Client: The target is an ACT domain-containing protein from Novispirillum itersonii, possibly just one domain of it: MSHVTADSFTACYSVTTDSEPGVLPRLLGHLAKIGVVPTRVHATTADEELHVDLQVTGLDANRAALLEQRFATTVGVLWVAYSSKGVADGSSGFWL

The starting antibody Fv is: VH: EVQLLESGGGLVQPGGSLRLSCAASGFTISDYNMNWVRQAPGKGLEWVSSILKVKSRIYYADSVKGRFTISRDNSKNTLYLQMNSLRAEDTAVYYCAGSDRYHYMDVWGQGTTVTVSS VL: DIQMTQSPSSLSASVGDRVTITCRSSQRIRIHVNWYQQKPGKAPKLLIFVASNLASGVPSRFRGSGSETDFTLTISGLQPEDSATYYCQQSYHPSMTFGGGTKVEIK

Here is the predicted structure of the unmutated complex.
């Protein structure tokens, strides 16, 4: 078990999108707008969809939820699967 | 208290139509990702359809695409499943289920039974 | 569609036993698997969400683990009320899928 602070909390977003050139910049633009540099960005195309995994530190649980909503409402986004690493949800849960 | 109550199940012949309702209480249905999940007699769970709170985006299982229509009426706080061109394999208990944020289902109704008898 | 393969399909165990149920996805889904318990004649109940998070009111003897393609539900110290069928479900992709189920019976 590690001691976890707000800076060690990682918000993880698995985003399914249409495979079109604007969607990745729009997702990254949300991060830029709030002044956050992602700790991981990974994108893979499959079957006319783009699958984007984004990891972000430095958010509290409330801001992570707001960012999830921003991603989910972004043009071209079909689905957002959210998870976290660390203590961001305020519980003593396991993390990977 | 958060509750879901399905209704509208019954016996119908193949090729027929039926509309299921799922009345929500204790929460606003448009704030939830809502789903229909079915279970044929003696079988496992099968996801049927979703309507998301975000932009009312809708998804269907391939087995029902083109035959079933999910919808909701926010003024009645009710989720619907219009089922057309019913087949024997659509025989199942139909559950409505959902969550206020995620894509798992932490609120479930008790189900309504649809029997499609040839 | 992402196939979710559960094993075993059924098992029989004694009170106090440690029971392990596995779920394997046909592609990588990170940690976006959820587990449900269903007792005969009842609606399913969420046990575990996002691989390892215990749902509210669920006893701590239930534990979820795994990532990518291999996921496990463990019951440590099986109780009589745990006699039920257990389902995994992926929520990584909009075309959500359940595993085939694992029936747990008490000897």
């Amino acid at each position: 078990m590690s001691h976890v602070t707000a800076d060690s909390f990682t918000a993880c977003y698995s985003v399914t999108t249409d495979s079109e050139p604007g969607v990745l910049p729009r997702l990254l633009g949300h991060l830029a707008k709030i002044g956050v540099v992602p700790t991981r960005v990974h994108a893979t195309t499959a079957d006319e969809e783009l699958h984007v995994d984004l990891q972000v530190t430095g958010l509290d649980a409330n801001r992570a939820a707001l960012l999830e909503q921003r991603f989910a409402t972004t043009v071209g986004v079909l689905w957002v699967a959210y998870s976290s690493k660390g203590v961001a949800d305020g519980s003593s849960g396991f993390w990977l | 208290e958060v509750q879901l109550l399905e209704s509208g199940g019954g016996l119908v012949q193949p090729g027929g139509s039926l509309r299921l309702s799922c009345a929500a209480s204790g929460f606003t249905i448009s704030d939830y990702n809502m789903n229909w999940v079915r279970q044929a007699p003696g079988k496992g769970l099968e996801w049927v359809s979703s309507i998301l709170k975000v932009k009312s985006r809708i998804y269907y299982a391939d087995s029902v695409k083109g035959r079933f229509t999910i919808s909701r009426d926010n003024s009645k706080n009710t989720l619907y499943l219009q089922m057309n061109s019913l087949r024997a394999e659509d025989t199942a208990v139909y559950y409505c289920a959902g969550s206020d944020r995620y894509h798992y289902m932490d609120v479930w109704g008790q189900g309504t039974t649809v029997t499609v008898s040839s | 569609d992402i196939q979710m393969t559960q094993s075993p399909s059924s098992l029989s165990a004694s009170v106090g036993d440690r029971v392990t149920i596995t779920c394997r996805s046909s592609q990588r889904i990170r940690i976006h698997v959820n587990w449900y318990q269903q007792k005969p004649g009842k609606a399913p109940k969420l046990l575990i969400f996002v691989a390892s998070n215990l749902a509210s009111g669920v006893p701590s003897r239930f534990r979820g683990s795994g990532s990518e393609t291999d996921f496990t539900l463990t019951i440590s110290g099986l109780q009589p009320e745990d006699s039920a069928t257990y389902y995994c479900q992926q929520s990584y992709h909009p075309s959500m899928t359940f595993g085939g189920g694992t029936k747990v019976e008490i000897k």

Where do they meet?

Consultant: Mainly along the target strand from L78 to S83. Numbering each chain sequentially, target W79 touches heavy-chain L52, Y59 and H103 and light-chain P94 and M96. Heavy-chain CDR-H2 also reaches the target helix at A72 and T73. All structures and binding outcomes here are a model's predictions, not measurements.

Client: The first trial is heavy-chain R57L. What happens?

Consultant: It ranks far worse and is dropped. Arginine hydrogen-bonds to the backbone of target V77 and lies against L78; with leucine, the model cannot place the antibody reliably. Leucine's side chain cannot donate that bond, a likely reason.

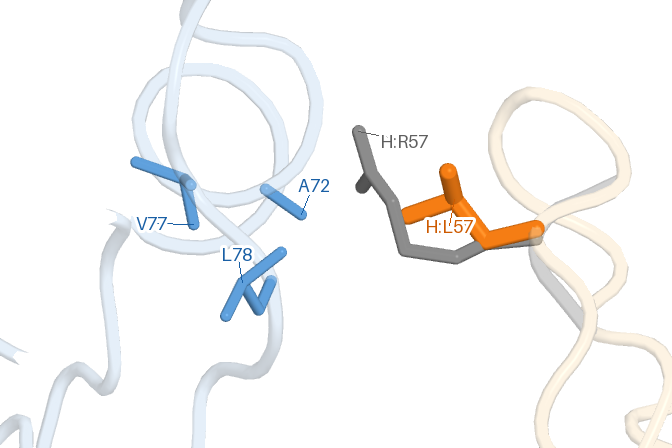
Heavy-chain R57L near target A72, V77 and L78, with the old side chain gray, the new one orange and target residues blue. Only one of the repeated predictions is pictured each time, with dashes for its possible hydrogen bonds; the text counts only contacts that most of the models share.

Client: What about heavy-chain L52G with light-chain R30Y/I31W?

Consultant: Binding is much less likely, by the model, and the pose is uncertain, so the start stands. Glycine removes the leucine against target W79, tyrosine cannot keep the salt bridge to target D53, and tryptophan adds bulk where isoleucine meets target S83. Any could be responsible.

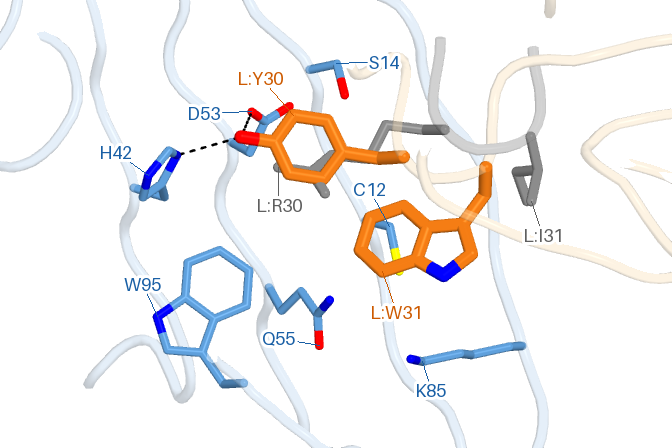
Light-chain R30Y/I31W near target S14, D53 and W95.

Client: And heavy-chain K55L/R57M with light-chain P94F?

Consultant: This also ranks far worse and is set aside, with no dependable pose. The lysine and arginine bond to the backbone of target T73 and V77, which hydrophobic side chains cannot do. The proline resting on target W79 goes too, so the causes are entangled.

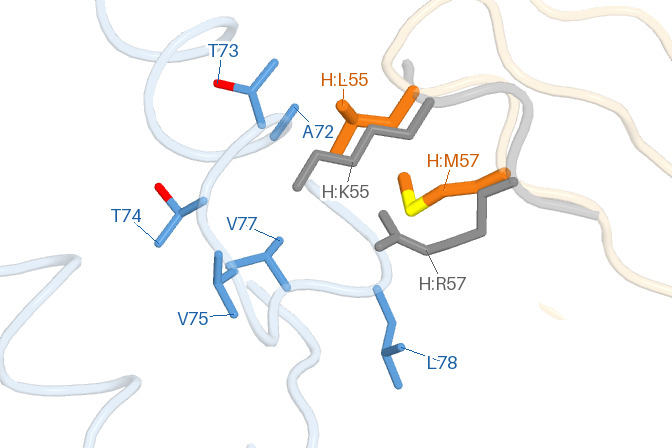
Heavy-chain K55L/R57M, overlaid on the earlier pose, near target T73, V77 and L78.

Client: Next is heavy-chain L52E/Y59M/R101Y.

Consultant: The ranking falls steeply, so none is kept. The model settles on no arrangement, but plausible costs are a charge beside target W79, loss of the tyrosine's bond to the target L78 backbone, and loss of the arginine's salt bridge to target E68.

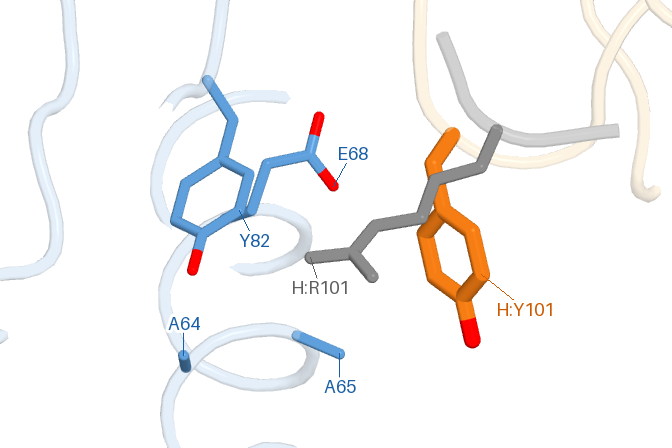
Heavy-chain R101Y near target A65, E68 and Y82.

Client: How about heavy-chain Y59S with light-chain H32F/Y92L?

Consultant: By the model, it is far less likely to bind, and we keep the start. The original rings cover target W79, A81, Y82 and S14. Shrinking both tyrosines and removing histidine's polar nitrogens may loosen that fit, though the new pose is too uncertain to say.

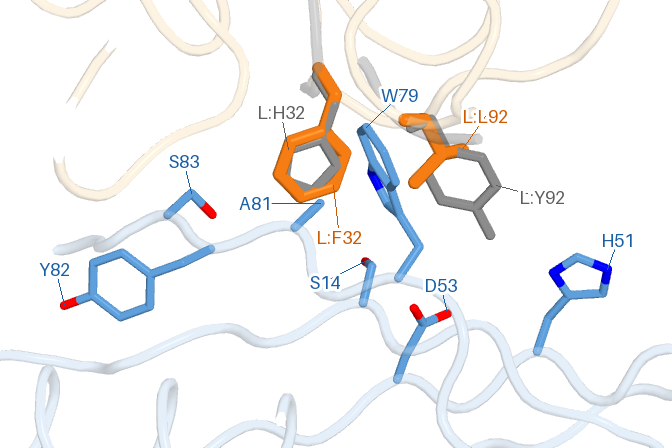
Light-chain H32F/Y92L near target S14, W79, A81 and Y82.

Client: What of heavy-chain R101G with light-chain R30G?

Consultant: It ranks worse and is discarded, again without a trustworthy pose. The salt bridges to target E68 and D53 are both forfeited, and glycine may also make the loops floppier.

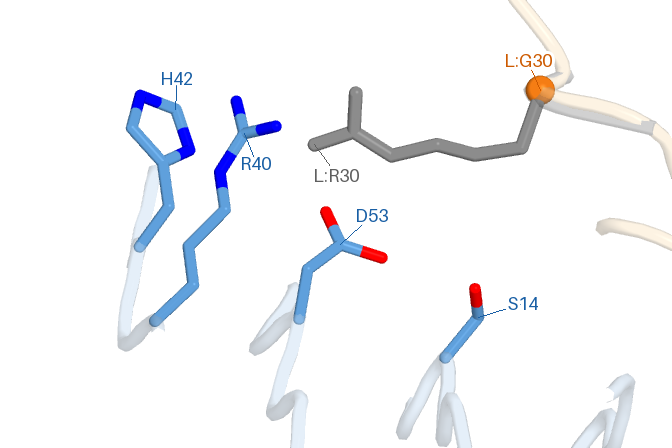
Light-chain R30G, overlaid on the earlier pose, near target S14, R40 and D53.

Client: And heavy-chain Y102D?

Consultant: This ranks far better and becomes the best design so far. Tyrosine lies against target Y82, whereas aspartate sits near the like charge of target E68, which hardly explains a gain. Elsewhere, heavy-chain R57 adds a bond to the target A72 backbone and light-chain H32 reaches target S14. Perhaps the smaller residue lets the antibody seat better.

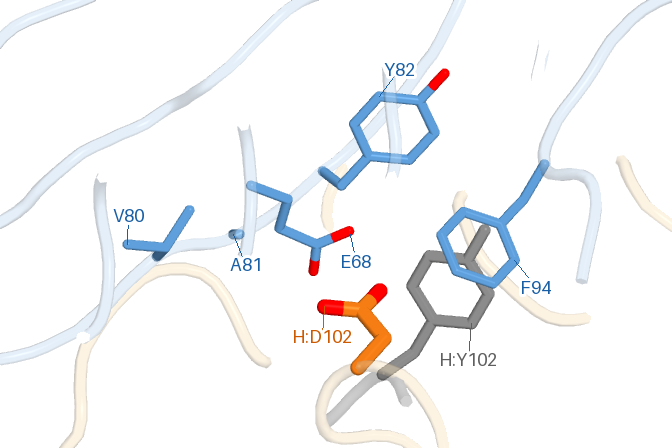
Heavy-chain Y102D near target E68, V80 and Y82.

Client: On that design, what does light-chain N53R/A55H/M96Q do?

Consultant: It ranks better, and all three carry forward. Asparagine only grazes target F94, while the longer arginine hydrogen-bonds to both side chain and backbone of target S84. Position 55 makes no lasting contact either way, and glutamine meets target W79 as methionine does. Heavy-chain R101 loses target L96, and light-chain P94 loses target T16. The new bonds may explain the gain, but no replacement is isolated.

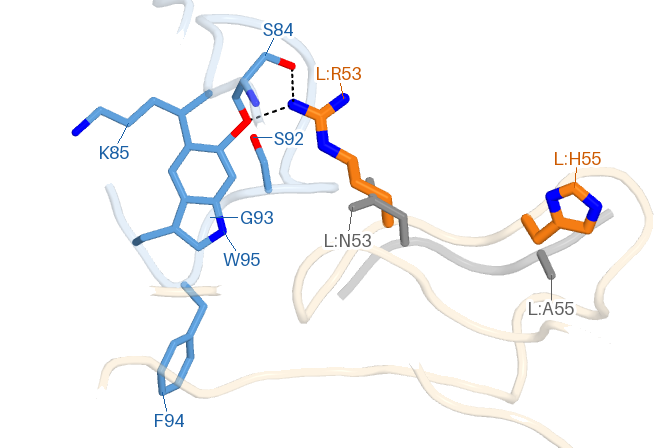
Light-chain N53R/A55H near target S84, F94 and W95.

Client: Then light-chain R30L/Q96K?

Consultant: The pair ranks far worse than the best design so far and is dropped. Leucine cannot form the salt bridge to target D53, and lysine brings a charge to where glutamine touches target W79. With the pose unresolved, both remain suspects.

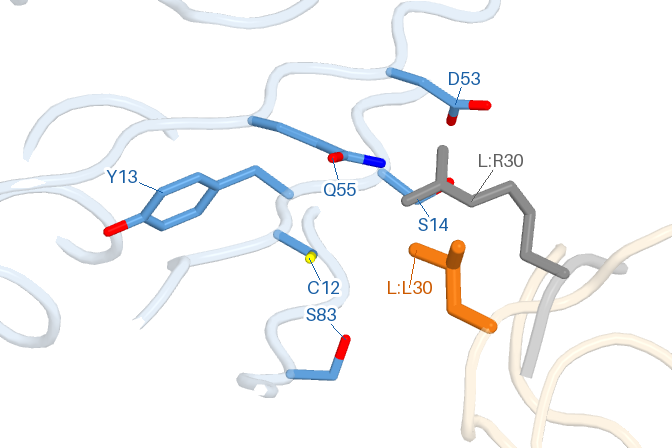
Light-chain R30L near target S14, D53 and Q55.

Client: What about heavy-chain R101K with light-chain I31E?

Consultant: The model makes this more likely to bind, so it is now the best design so far. Arginine's contacts with target A65, E68 and Y82, salt bridge included, give way to lysine lying along target W95 and L96. Glutamate loses isoleucine's contact with target W95 but adds a hydrogen bond to target S83, and light-chain F49 picks up W95. Together these apparently outweigh the lost bridge.

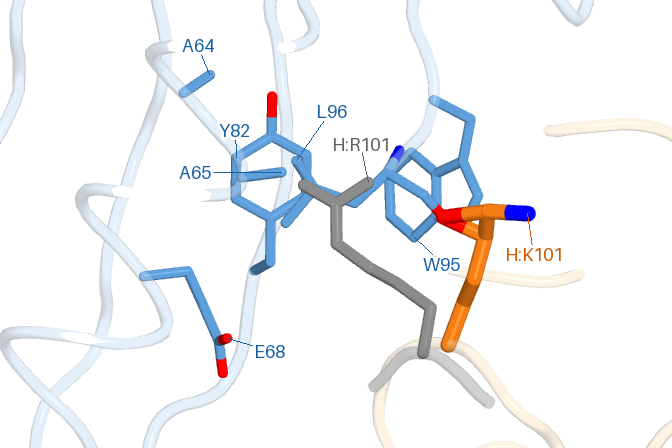
Heavy-chain R101K near target E68, Y82, W95 and L96.

Client: Suppose light-chain E31I/Q96M restores two starting residues?

Consultant: That ranks far worse, so glutamate and glutamine stay. Isoleucine touches target S83 and W95 without the hydrogen bond, and methionine still meets target W79. The antibody shifts: heavy-chain V54 leaves target A72 for L78, and heavy-chain K55 trades target T73 for a salt bridge to D18. The polar pair may help hold the alignment.

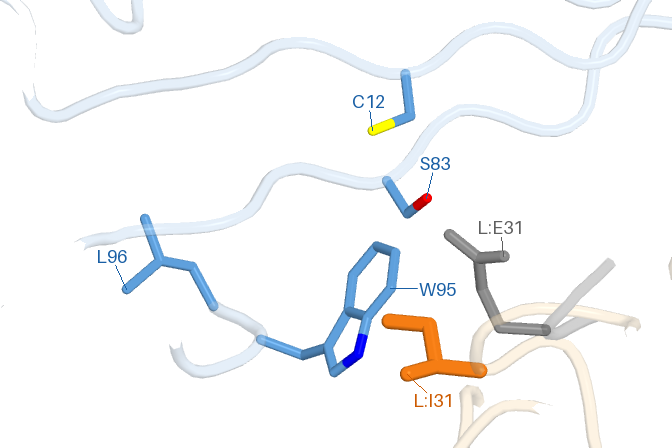
Light-chain E31I near target S83, W95 and L96.

Client: Next, heavy-chain H103F with light-chain R53L.

Consultant: Predicted binding becomes much less likely, and neither is kept. Histidine touches target W79 and bonds to the V80 backbone, while arginine bonds to target S84. Neither new side chain can hydrogen-bond, which may be why no clear pose emerges.

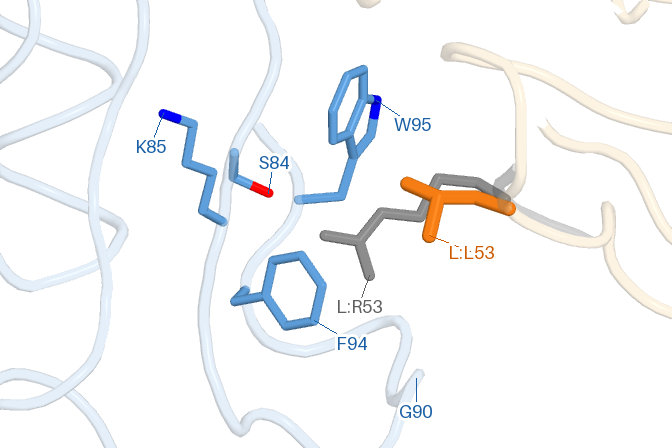
Light-chain R53L, overlaid on the earlier pose, near target S84, K85 and W95.

Client: And heavy-chain H103F with light-chain H93F/P94I?

Consultant: It ranks far worse too, leaving the best design so far unchanged. The histidines' bonds to target V80 and E49 cannot survive, and the proline beside target W79 is gone. The placement is unreliable, and the phenylalanine at heavy-chain 103 is never tried alone.

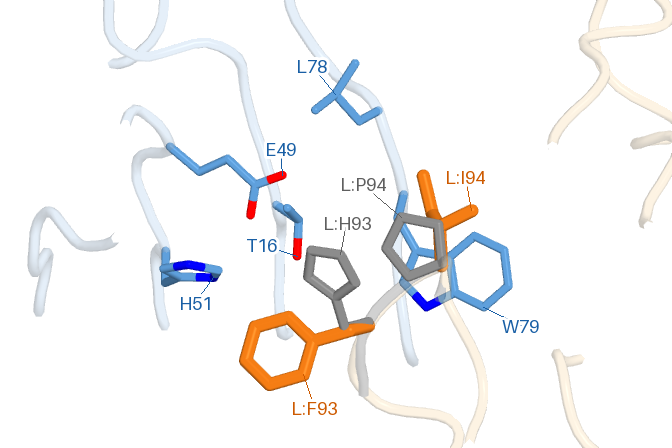
Light-chain H93F/P94I, overlaid on the earlier pose, near target E49, H51 and W79.

Client: How does heavy-chain R57Y with light-chain E31A fare?

Consultant: It ranks far worse and is not adopted. Tyrosine merely brushes target A72, V77 and L78, where arginine makes two backbone bonds, and alanine loses hold of target S83. Light-chain R30, F49 and R53 also lose contacts with target S14, W95 and S84, respectively, suggesting wider loosening.

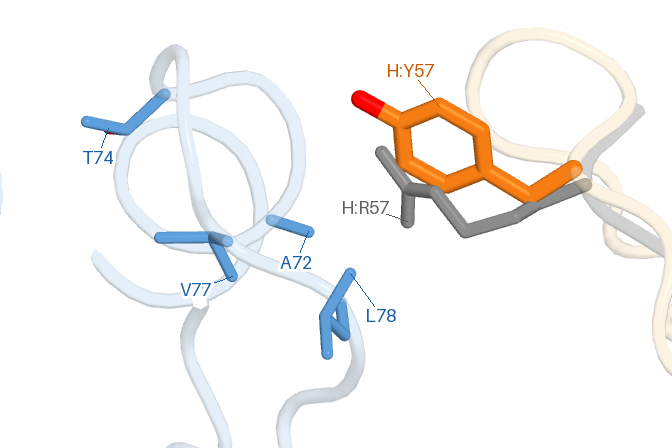
Heavy-chain R57Y near target A72, V77 and L78.

Client: What about light-chain R30S?

Consultant: By the model, it is less likely to bind, so arginine stays. Arginine bonds to target S14 and forms a salt bridge with D53, despite nearby positive K85. Serine scarcely reaches S14, while light-chain H32 and F49 lose target S14 and W95. Length and charge both seem useful here.

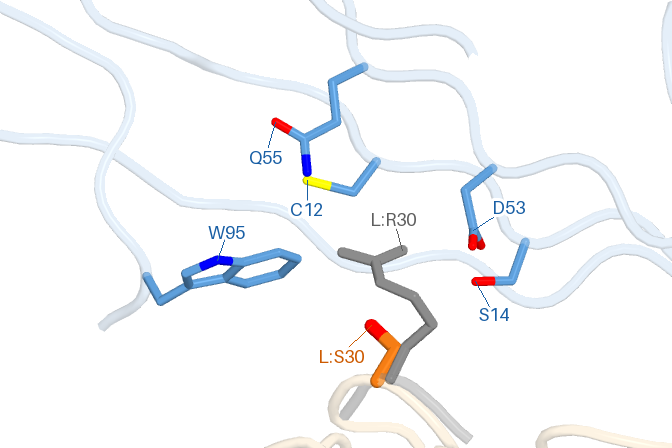
Light-chain R30S near target S14, D53 and W95.

Client: Which design is best overall?

Consultant: The one with heavy-chain R101K/Y102D and light-chain I31E/N53R/A55H/M96Q. It ranks far better than the start, with a confidently predicted interface in which heavy-chain D102 bonds to the target Y82 backbone and touches W95.

Its sequences are: VH: EVQLLESGGGLVQPGGSLRLSCAASGFTISDYNMNWVRQAPGKGLEWVSSILKVKSRIYYADSVKGRFTISRDNSKNTLYLQMNSLRAEDTAVYYCAGSDKDHYMDVWGQGTTVTVSS VL: DIQMTQSPSSLSASVGDRVTITCRSSQRIREHVNWYQQKPGKAPKLLIFVASRLHSGVPSRFRGSGSETDFTLTISGLQPEDSATYYCQQSYHPSQTFGGGTKVEIK

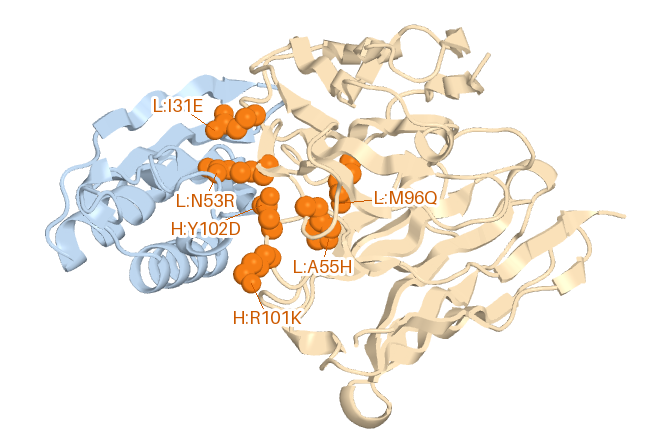
The final complex, with the target pale blue, the binder pale orange and side chains that differ from the start as orange spheres.

Client: So what does this target want from a binder?

Consultant: The predictions favor a snug pocket around target W79, formed by heavy-chain L52, Y59 and H103 and light-chain P94 and Q96. They favor hydrogen-bond donors for the exposed target backbone: heavy-chain K55 for T73, R57 for A72 and V77, Y59 for L78, and H103 for V80. Light-chain R30, E31, R53 and H93 supply polar partners for target D53, S83, S84 and E49, while target W95 is covered by heavy-chain K101, D102 and Y104 and light-chain F49 and V50.

Single replacements give the clearest evidence, favoring arginine at heavy-chain 57 and light-chain 30, and aspartate over tyrosine at heavy-chain 102. The other preferences rest on grouped changes or contacts alone. Above all, the predictions argue against trading hydrogen-bonding side chains for hydrophobic ones, or for ones too short to reach.